The binder covers a patch on an EthD domain-containing protein from Nocardioides where a helical stretch lies beside a strand. Aromatic and smaller nonpolar side chains make up much of this surface, accompanied by serines, threonines, an aspartate and a lysine. The binder is a nanobody, and both chains are numbered sequentially as shown. All structures and binding outcomes here are computed predictions, and none has been measured in an experiment.

Target sequence: MFRLTVQYDVPSDPATFDTQYFSQHVPLCASIPGLQATTFSKPRVVGPGTAPYLVAELDFEDVDSFKAAMASPEMGAVAADADTLPAGRVMFTGQLSDG

Starting nanobody: QVQLVESGGGLVQAGGSLRLSCAVSGRAFRLDAMGWFRQAPGKEREFVAGIRWSSGRTYVADSAKGRFTISRDNAKNSVYLQMDSLKPEDTALYYCAANVFYPDGGELEESYVSYWGQGTQVTVSS

Structure prediction before any mutation:
């Protein structure tokens, strides 16, 4: 599995962010080609440090499937919608070692 | 694509029963909860009942407690709303709803709904 991770900063208005994210943004992600699984969490810090407000994890079969998704018009629409969300974000990818 | 397909609506006399069904198809995400909302003419859409997919825990709105029961069938990837002792006040368009994230607290909130059905009409005549 190859994972795209998206971490969102704490928004100034969490209720507005959550409504837009789950009612508008998440349905767009369902059309991403090759997407096999998605998980969501609102993490809490353990020990010192800070945690993001919301974490989304999008899993693809492999890096080639992810690259094909990144080239798709569906991912383009997801990215454009993400730019309208009222919170900053950071994104990164990695190969998973789970079997 | 995720699609929610409803069935089981119709016309029934007061005191009667109906069973609504909602099937999930075209799924890429793990759902966290499913449920039913309804909208009567001239009113805002309101929560009716919900079930958390992983645990099977259920929530029923006060207006429906004791009369409506929500259940699931994992093999059919379906959710059901058994509606007994129907009243004219239950007349509404009933929407199947699903989310991918369950917030702390009880009922499925409309702001967390990611997927909606098109609705099935329930009409209860007096």
């Amino acid at each position: 599995m190859f994972r795209l991770t998206v971490q969102y900063d704490v928004p100034s208005d969490p209720a507005t962010f959550d409504t837009q994210y789950f009612s508008q943004h998440v349905p767009l992600c369902a059309s991403i080609p090759g997407l096999q699984a998605t998980t969501f969490s609102k993490p809490r810090v353990v020990g010192p440090g800070t945690a993001p407000y919301l974490v989304a994890e999008l899993d693809f079969e492999d890096v080639d499937s992810f690259k094909a998704a990144m080239a798709s018009p569906e991912m383009g629409a997801v990215a454009a919608d993400a730019d309208t969300l009222p919170a900053g974000r950071v994104m990164f990818t990695g190969q998973l070692s789970d079997g | 694509q995720v699609q929610l397909v409803e069935s089981g609506g119709g016309l029934v006399q007061a005191g009667g029963s109906l069973r609504l069904s909602c099937a999930v198809s075209g799924r890429a995400f793990r759902l966290d909860a499913m449920g039913w909302f309804r909208q009567a003419p001239g009113k805002e859409r309101e929560f009716v009942a919900g079930i958390r997919w992983s645990s099977g825990r259920t929530y029923v709105a006060d207006s429906a407690k004791g009369r409506f029961t929500i259940s699931r069938d994992n093999a059919k990837n379906s959710v059901y709303l058994q509606m007994d002792s129907l009243k004219p006040e239950d007349t509404a368009l009933y929407y199947c709803a699903a989310n991918v994230f369950y917030p702390d607290g009880g009922e499925l909130e409309e702001s967390y709904v990611s997927y909606w059905g098109q609705g099935t009409q329930v009409t209860v005549s007096s």

In the starting design, CDR3 supplies most of the interface. Its V100 rests against target F22, V26 and F40, and its F101 against target F22, F40, S41 and K42. Binder Y112 hydrogen-bonds to target D18 and K42, while binder S111, S114 and Y115 line the helical stretch. From CDR1, F29 reaches target V26, C29, A30, L35 and T38, and framework Q1 hydrogen-bonds to target S31. This is the first working design, and a mutant takes its place only by improving on it.

The first mutant changes S to R at position 114. According to the prediction, this makes the binder far worse at holding the target. The serine hydrogen-bonds to the backbone of target F22 and lies against V26 and P27, whereas the arginine mutant cannot be placed reliably on the target. A long, charged side chain probably fits poorly so close to the helix, and the serine stays.

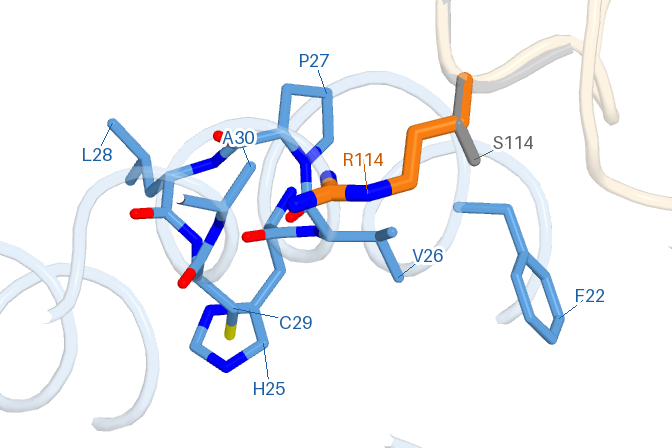
S to R at position 114 near target F22, V26 and P27, with the old side chain in gray, the new one in orange and target residues in blue. These views use one predicted model apiece and draw its polar contacts as dashes; only those that persist from model to model count as bonds in the text.

The next mutant combines F to L at position 29, R to S at position 57 and Y to H at position 112. We would expect its binding to be stronger than the working design's. The leucine keeps target V26, C29 and A30 but gives up L35 and T38. The histidine, like the tyrosine, hydrogen-bonds to target D18 and K42 and lies against D18 and F22. Position 57, in CDR2, has no lasting contact in either form. Elsewhere, binder Q1 loses its bond to target S31, and binder S114 loses touch with target V26. These contacts do not explain the gain, and no single replacement can be credited. All three enter the working design.

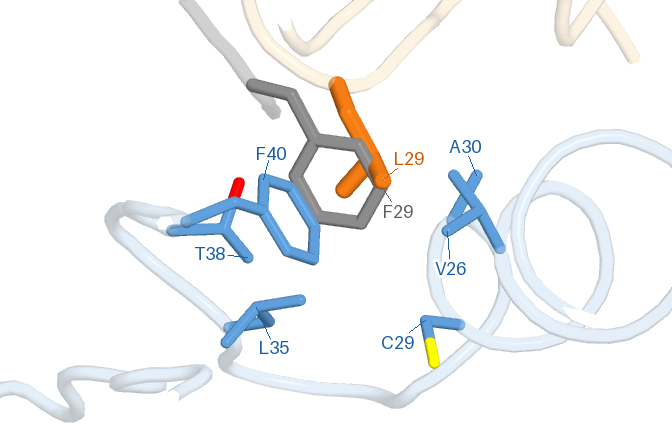
F to L at position 29, with target V26, C29, A30, L35, T38 and F40.

Together, L to V at position 29, F to Y at position 101 and S to R at position 114 are predicted to reduce affinity sharply relative to the working design. No dependable bound arrangement emerges, so there are no new contacts to read. The arginine is a plausible culprit, having been harmful alone, but this mutant cannot separate it from its companions.

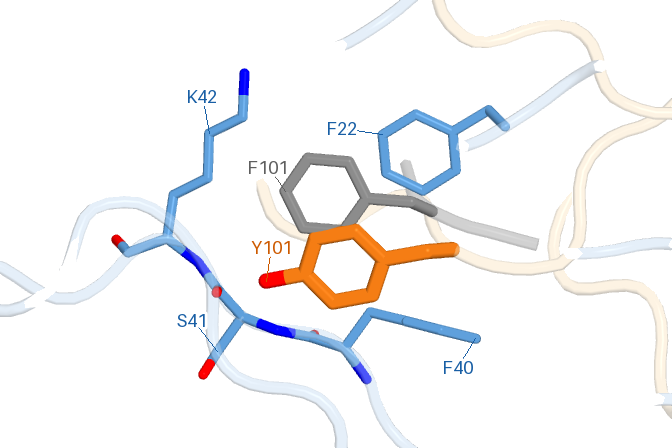
F to Y at position 101, with target F22, F40, S41 and K42.

With S to M at position 111, the computed strength of binding shrinks greatly. The serine only grazes target A15, D18, T19 and F22. The methionine instead brushes target Y53, outside the original patch, and binder H112 loses its hydrogen bond to target K42. The binder appears to shift, which suggests that even a lightly engaged position can lack room for a longer side chain.

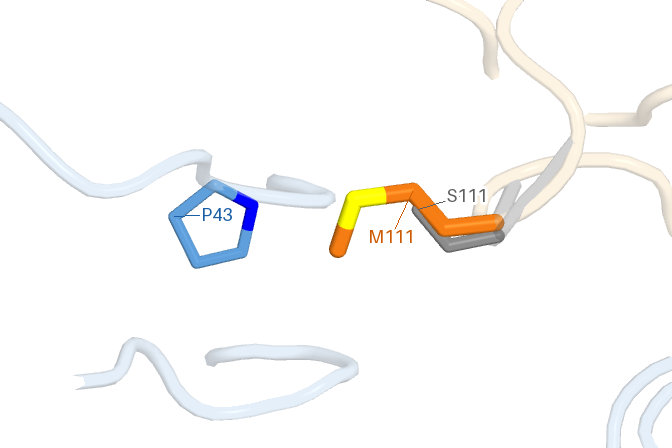
S to M at position 111, with target P43.

Changing A to T at position 28, in CDR1, makes the binder better at holding the target, according to the prediction. The alanine has no persistent contact, while the threonine lightly touches target A30, and neighbouring binder L29 now reaches target F40. Since the threonine's own contact is so slight, its branched side chain may help mainly by adjusting the loop. The working design takes up T28.

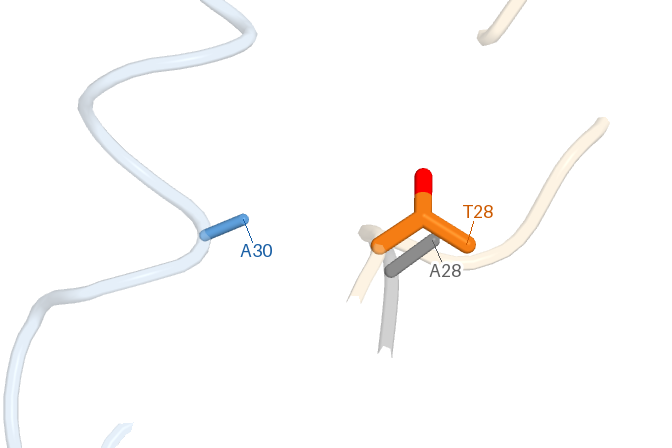
A to T at position 28, with target A30.

For F to Y at position 101 on its own, we would expect binding on par with the working design's. Both rings lie against target F22, F40, S41 and K42. The site seems to value the aromatic ring and to be indifferent to the added hydroxyl. With nothing gained, the phenylalanine remains.

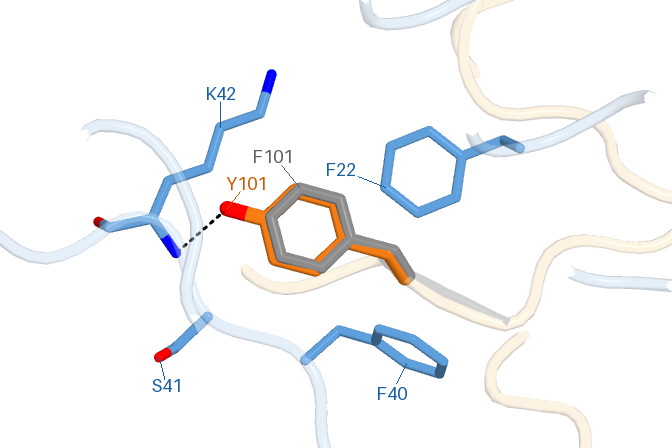
F to Y at position 101, beside target F22, F40, S41 and K42.

The replacement of N to A at position 99 is predicted to preserve the working design's affinity. Although this CDR3 position adjoins binder V100, neither side chain engages the target consistently. The amide appears dispensable, but removing it brings no advantage, and the asparagine is kept.

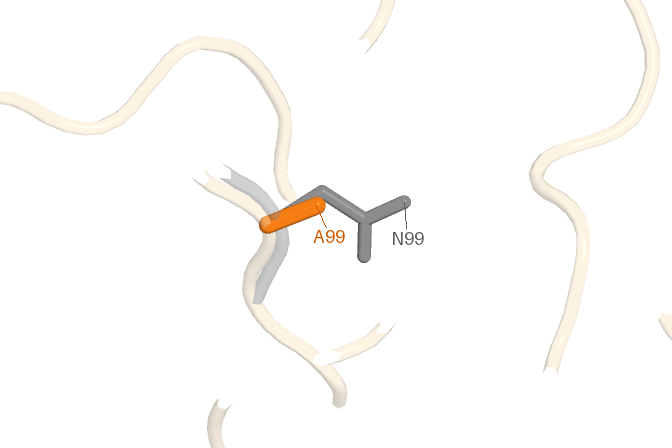
N to A at position 99, with no target residue near enough to be drawn.

With L to V at position 29 alone, the modelled strength of binding falls steeply. In the working design the leucine meets target C29, A30, T38 and F40, and of these the valine retains only T38. Binder S111 and S114 gain contact with target T19 and V26 respectively, without making up the loss. Valine is nonpolar too, but it is probably too short to bridge the helix and the strand.

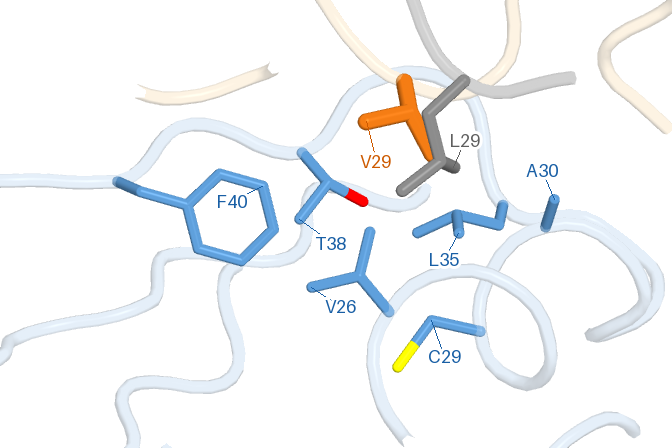
L to V at position 29, with target V26, C29, A30, L35, T38 and F40.

By the prediction, Y to L at position 115 leaves the binder worse at holding the target. The tyrosine rests on target P27, whereas the leucine finds no stable partner, and binder L29 also loses target F40. Aromatic rings often stack favorably against proline, and a branched aliphatic side chain may be a poor substitute for that flat face.

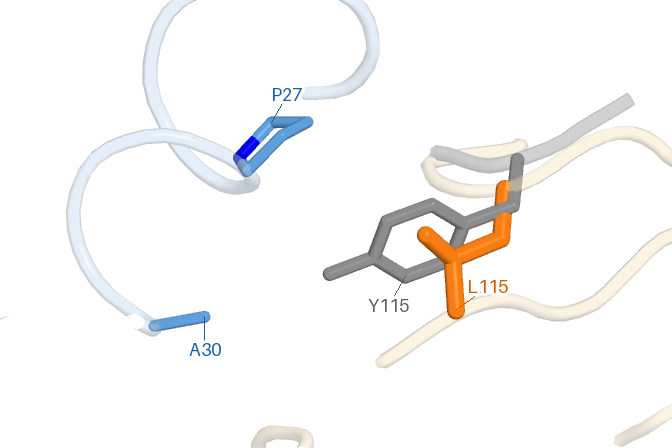
Y to L at position 115, with target P27 and A30.

Another mutant joins L to D at position 29, V to L at position 100 and F to L at position 101. We would expect much weaker binding than the working design's. All three original residues touch target F40, and without them the binder has no well-defined position. Putting a charge on a largely nonpolar surface, enlarging the valine and removing an aromatic ring could each contribute, but their shares are unknown.

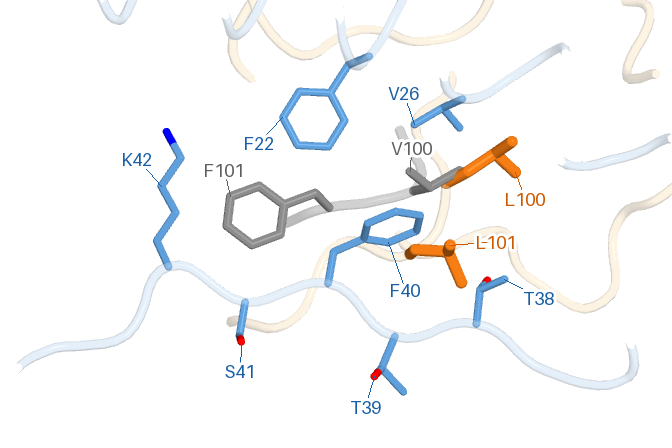
F to L at position 101 and V to L at position 100, with target F22, V26, F40, S41 and K42.

Compared with the working design, L to H at position 29 is predicted to reduce affinity severely. The histidine holds none of the leucine's contacts with target C29, A30, T38 and F40, and binder R27 loses a hydrogen bond to the backbone of target A30. Binder S111 and S114 again pick up target T19 and V26. Size alone is an unlikely cause, since phenylalanine fits here in the starting design, so the polarity of the imidazole is the likelier problem.

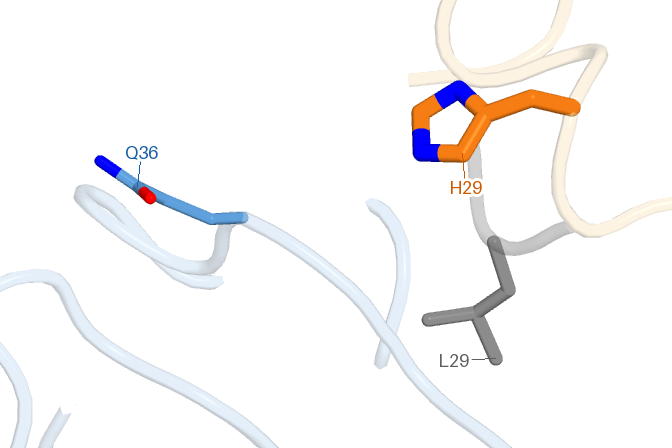
L to H at position 29, with target Q36.

With H to W at position 112, the predicted strength of binding drops a long way. The histidine hydrogen-bonds to target D18 and K42 while leaning on D18 and F22, but the tryptophan mutant's placement is too uncertain to assign contacts. Tyrosine and histidine both fit this site, so the fused rings of tryptophan may exceed the available space.

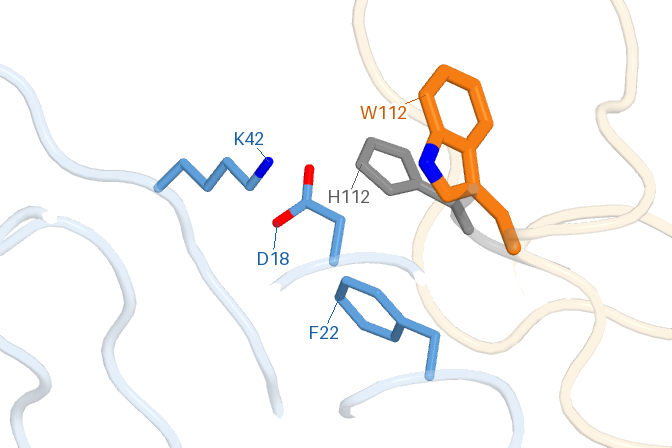
H to W at position 112, with target D18, F22 and K42.

According to the prediction, F to E at position 101 makes the binder much worse at holding the target. The ring that covers target F22, F40, S41 and K42 is gone, and no convincing complex forms. A glutamate might seem a natural partner for target K42, but any such attraction is presumably outweighed by lost packing and the cost of burying a carboxylate beside two phenylalanines.

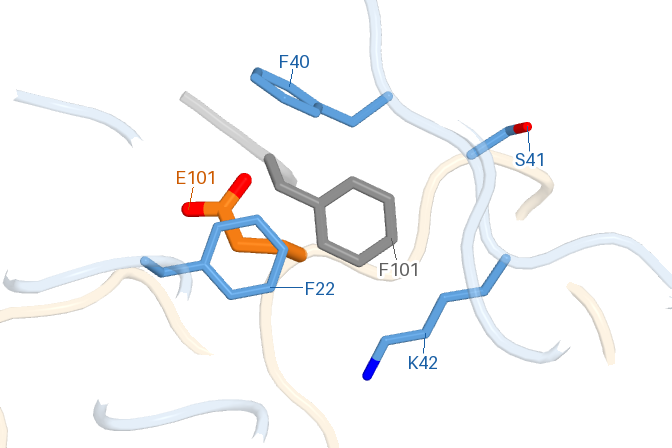
F to E at position 101, with target F22, F40, S41 and K42.

For a mutant with T to E at position 28, L to P at position 29 and S to A at position 111, we would expect binding far weaker than the working design's. The threonine and serine make only glancing contacts, while the leucine spans helix and strand. Once they are replaced, the binder's location is unresolved. Proline would both shorten the reach of position 29 and constrain the CDR1 backbone, making it a reasonable but unproven suspect.

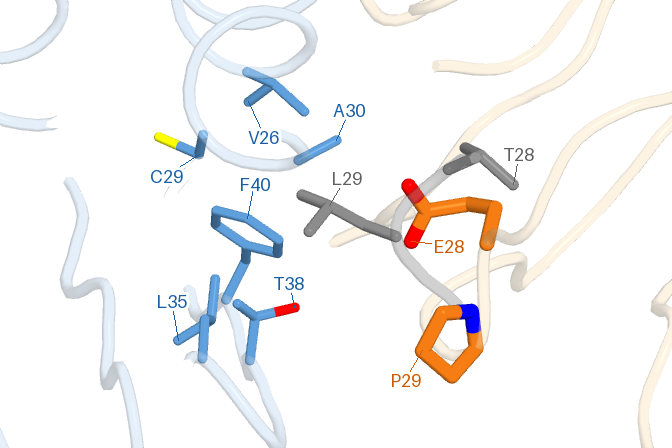
L to P at position 29 and T to E at position 28, with target C29, A30, T38 and F40.

The combination of T to Y at position 28, L to I at position 29 and S to G at position 114 is predicted to reduce affinity greatly from that of the working design. The tyrosine skims target A30 as the threonine does, and the isoleucine keeps target C29, A30 and T38 while exchanging F40 for L35. The glycine loses the hydrogen bond to the backbone of target F22. Binder V100 also loses target F40, although binder R30 now touches that ring and bonds to the backbone of target T38. A loosened CDR3 may outweigh the new CDR1 contacts, but the responsible replacement is not isolated.

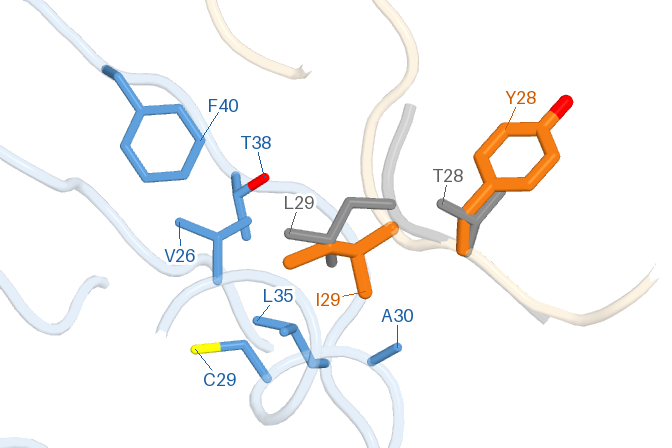
L to I at position 29 and T to Y at position 28, with target C29, A30, L35, T38 and F40.

With F to Q at position 101, the computed strength of binding shrinks drastically. As with glutamate, the packing against target F22, F40, S41 and K42 gives way to a complex too uncertain to interpret. Because glutamine is neutral, charge alone cannot account for both results. The common cause is more likely the exchange of a broad aromatic face for a flexible polar chain.

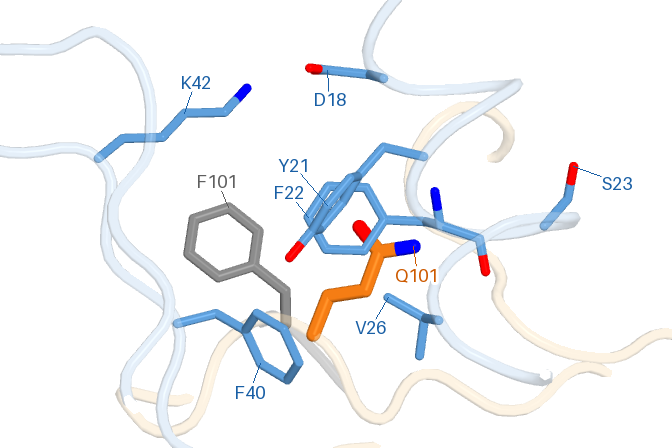
F to Q at position 101, with target residues including F22, V26, F40 and K42.

In the prediction, H to V at position 112 makes the binder no better or worse at holding the target. The valine still lies against target D18 and F22 but forms neither of the histidine's hydrogen bonds. Binder R27 also loses its bond to target A30, and binder L29 its contact with target F40. The polar bonds at position 112 may thus add little net benefit, as is common where water competes for the same groups. The histidine stays.

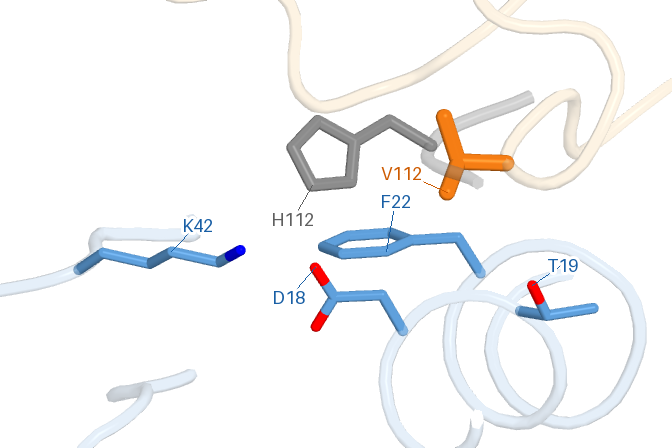
H to V at position 112, with target D18, T19, F22 and K42.

For Y to F at position 115, we would expect stronger binding than the working design's. The ring keeps target P27 and now meets A30 as well. Binder T28 takes over from R27 in hydrogen-bonding to the backbone of target A30, and binder S111 and S114 gain target T19 and V26, while binder L29 lets go of target C29 and F40. Removing the hydroxyl plausibly lets the ring settle closer to this nonpolar part of the helix. The replacement is carried forward.

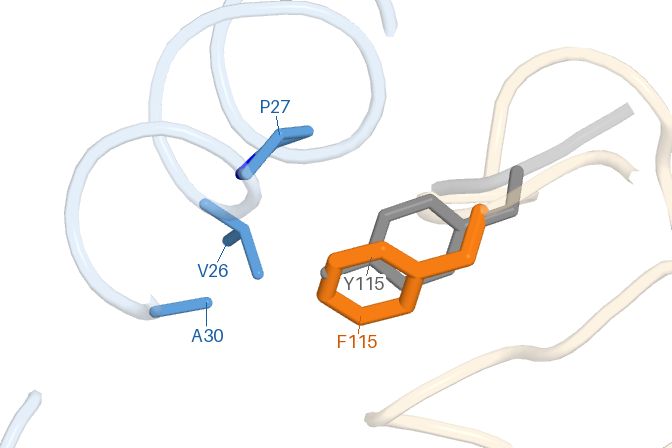
Y to F at position 115, with target V26, P27 and A30.

This mutant is the best design overall. It carries A to T at position 28, F to L at position 29, R to S at position 57, Y to H at position 112 and Y to F at position 115. It is predicted to bind far better than the starting nanobody, and its interface is modelled with confidence.

Final nanobody: QVQLVESGGGLVQAGGSLRLSCAVSGRTLRLDAMGWFRQAPGKEREFVAGIRWSSGSTYVADSAKGRFTISRDNAKNSVYLQMDSLKPEDTALYYCAANVFYPDGGELEESHVSFWGQGTQVTVSS

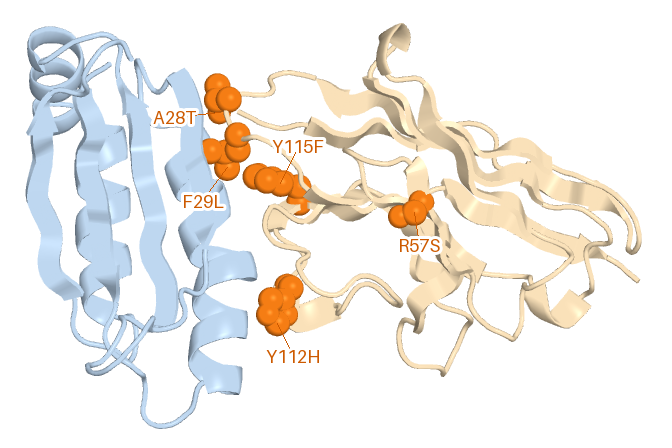
The whole final complex, with the target in pale blue, the binder in pale orange and the side chains that differ from the start as orange spheres.

Against this target, the predictions favor a nonpolar core in which binder V100 and F101 cover target F22 and F40. Position 101 calls for an aromatic ring, with phenylalanine and tyrosine about equal and glutamate and glutamine far behind. The valine at position 100 is never varied alone, so the case for it rests on its contacts. At position 29 the predictions favor a nonpolar side chain long enough to reach both target A30 and T38, such as leucine, over the shorter valine or the polar histidine. At position 115 they favor a ring against target P27, with phenylalanine ahead of tyrosine and tyrosine ahead of leucine.

Around this core, the predictions favor threonine over alanine at position 28, beside target A30, and the small serines at positions 111 and 114, close to the helix. Position 112 accepts histidine or valine against target D18 and F22, where fit appears to matter more than hydrogen bonding. The replacements to avoid along this edge are the bulky ones: methionine at position 111, tryptophan at position 112 and arginine at position 114.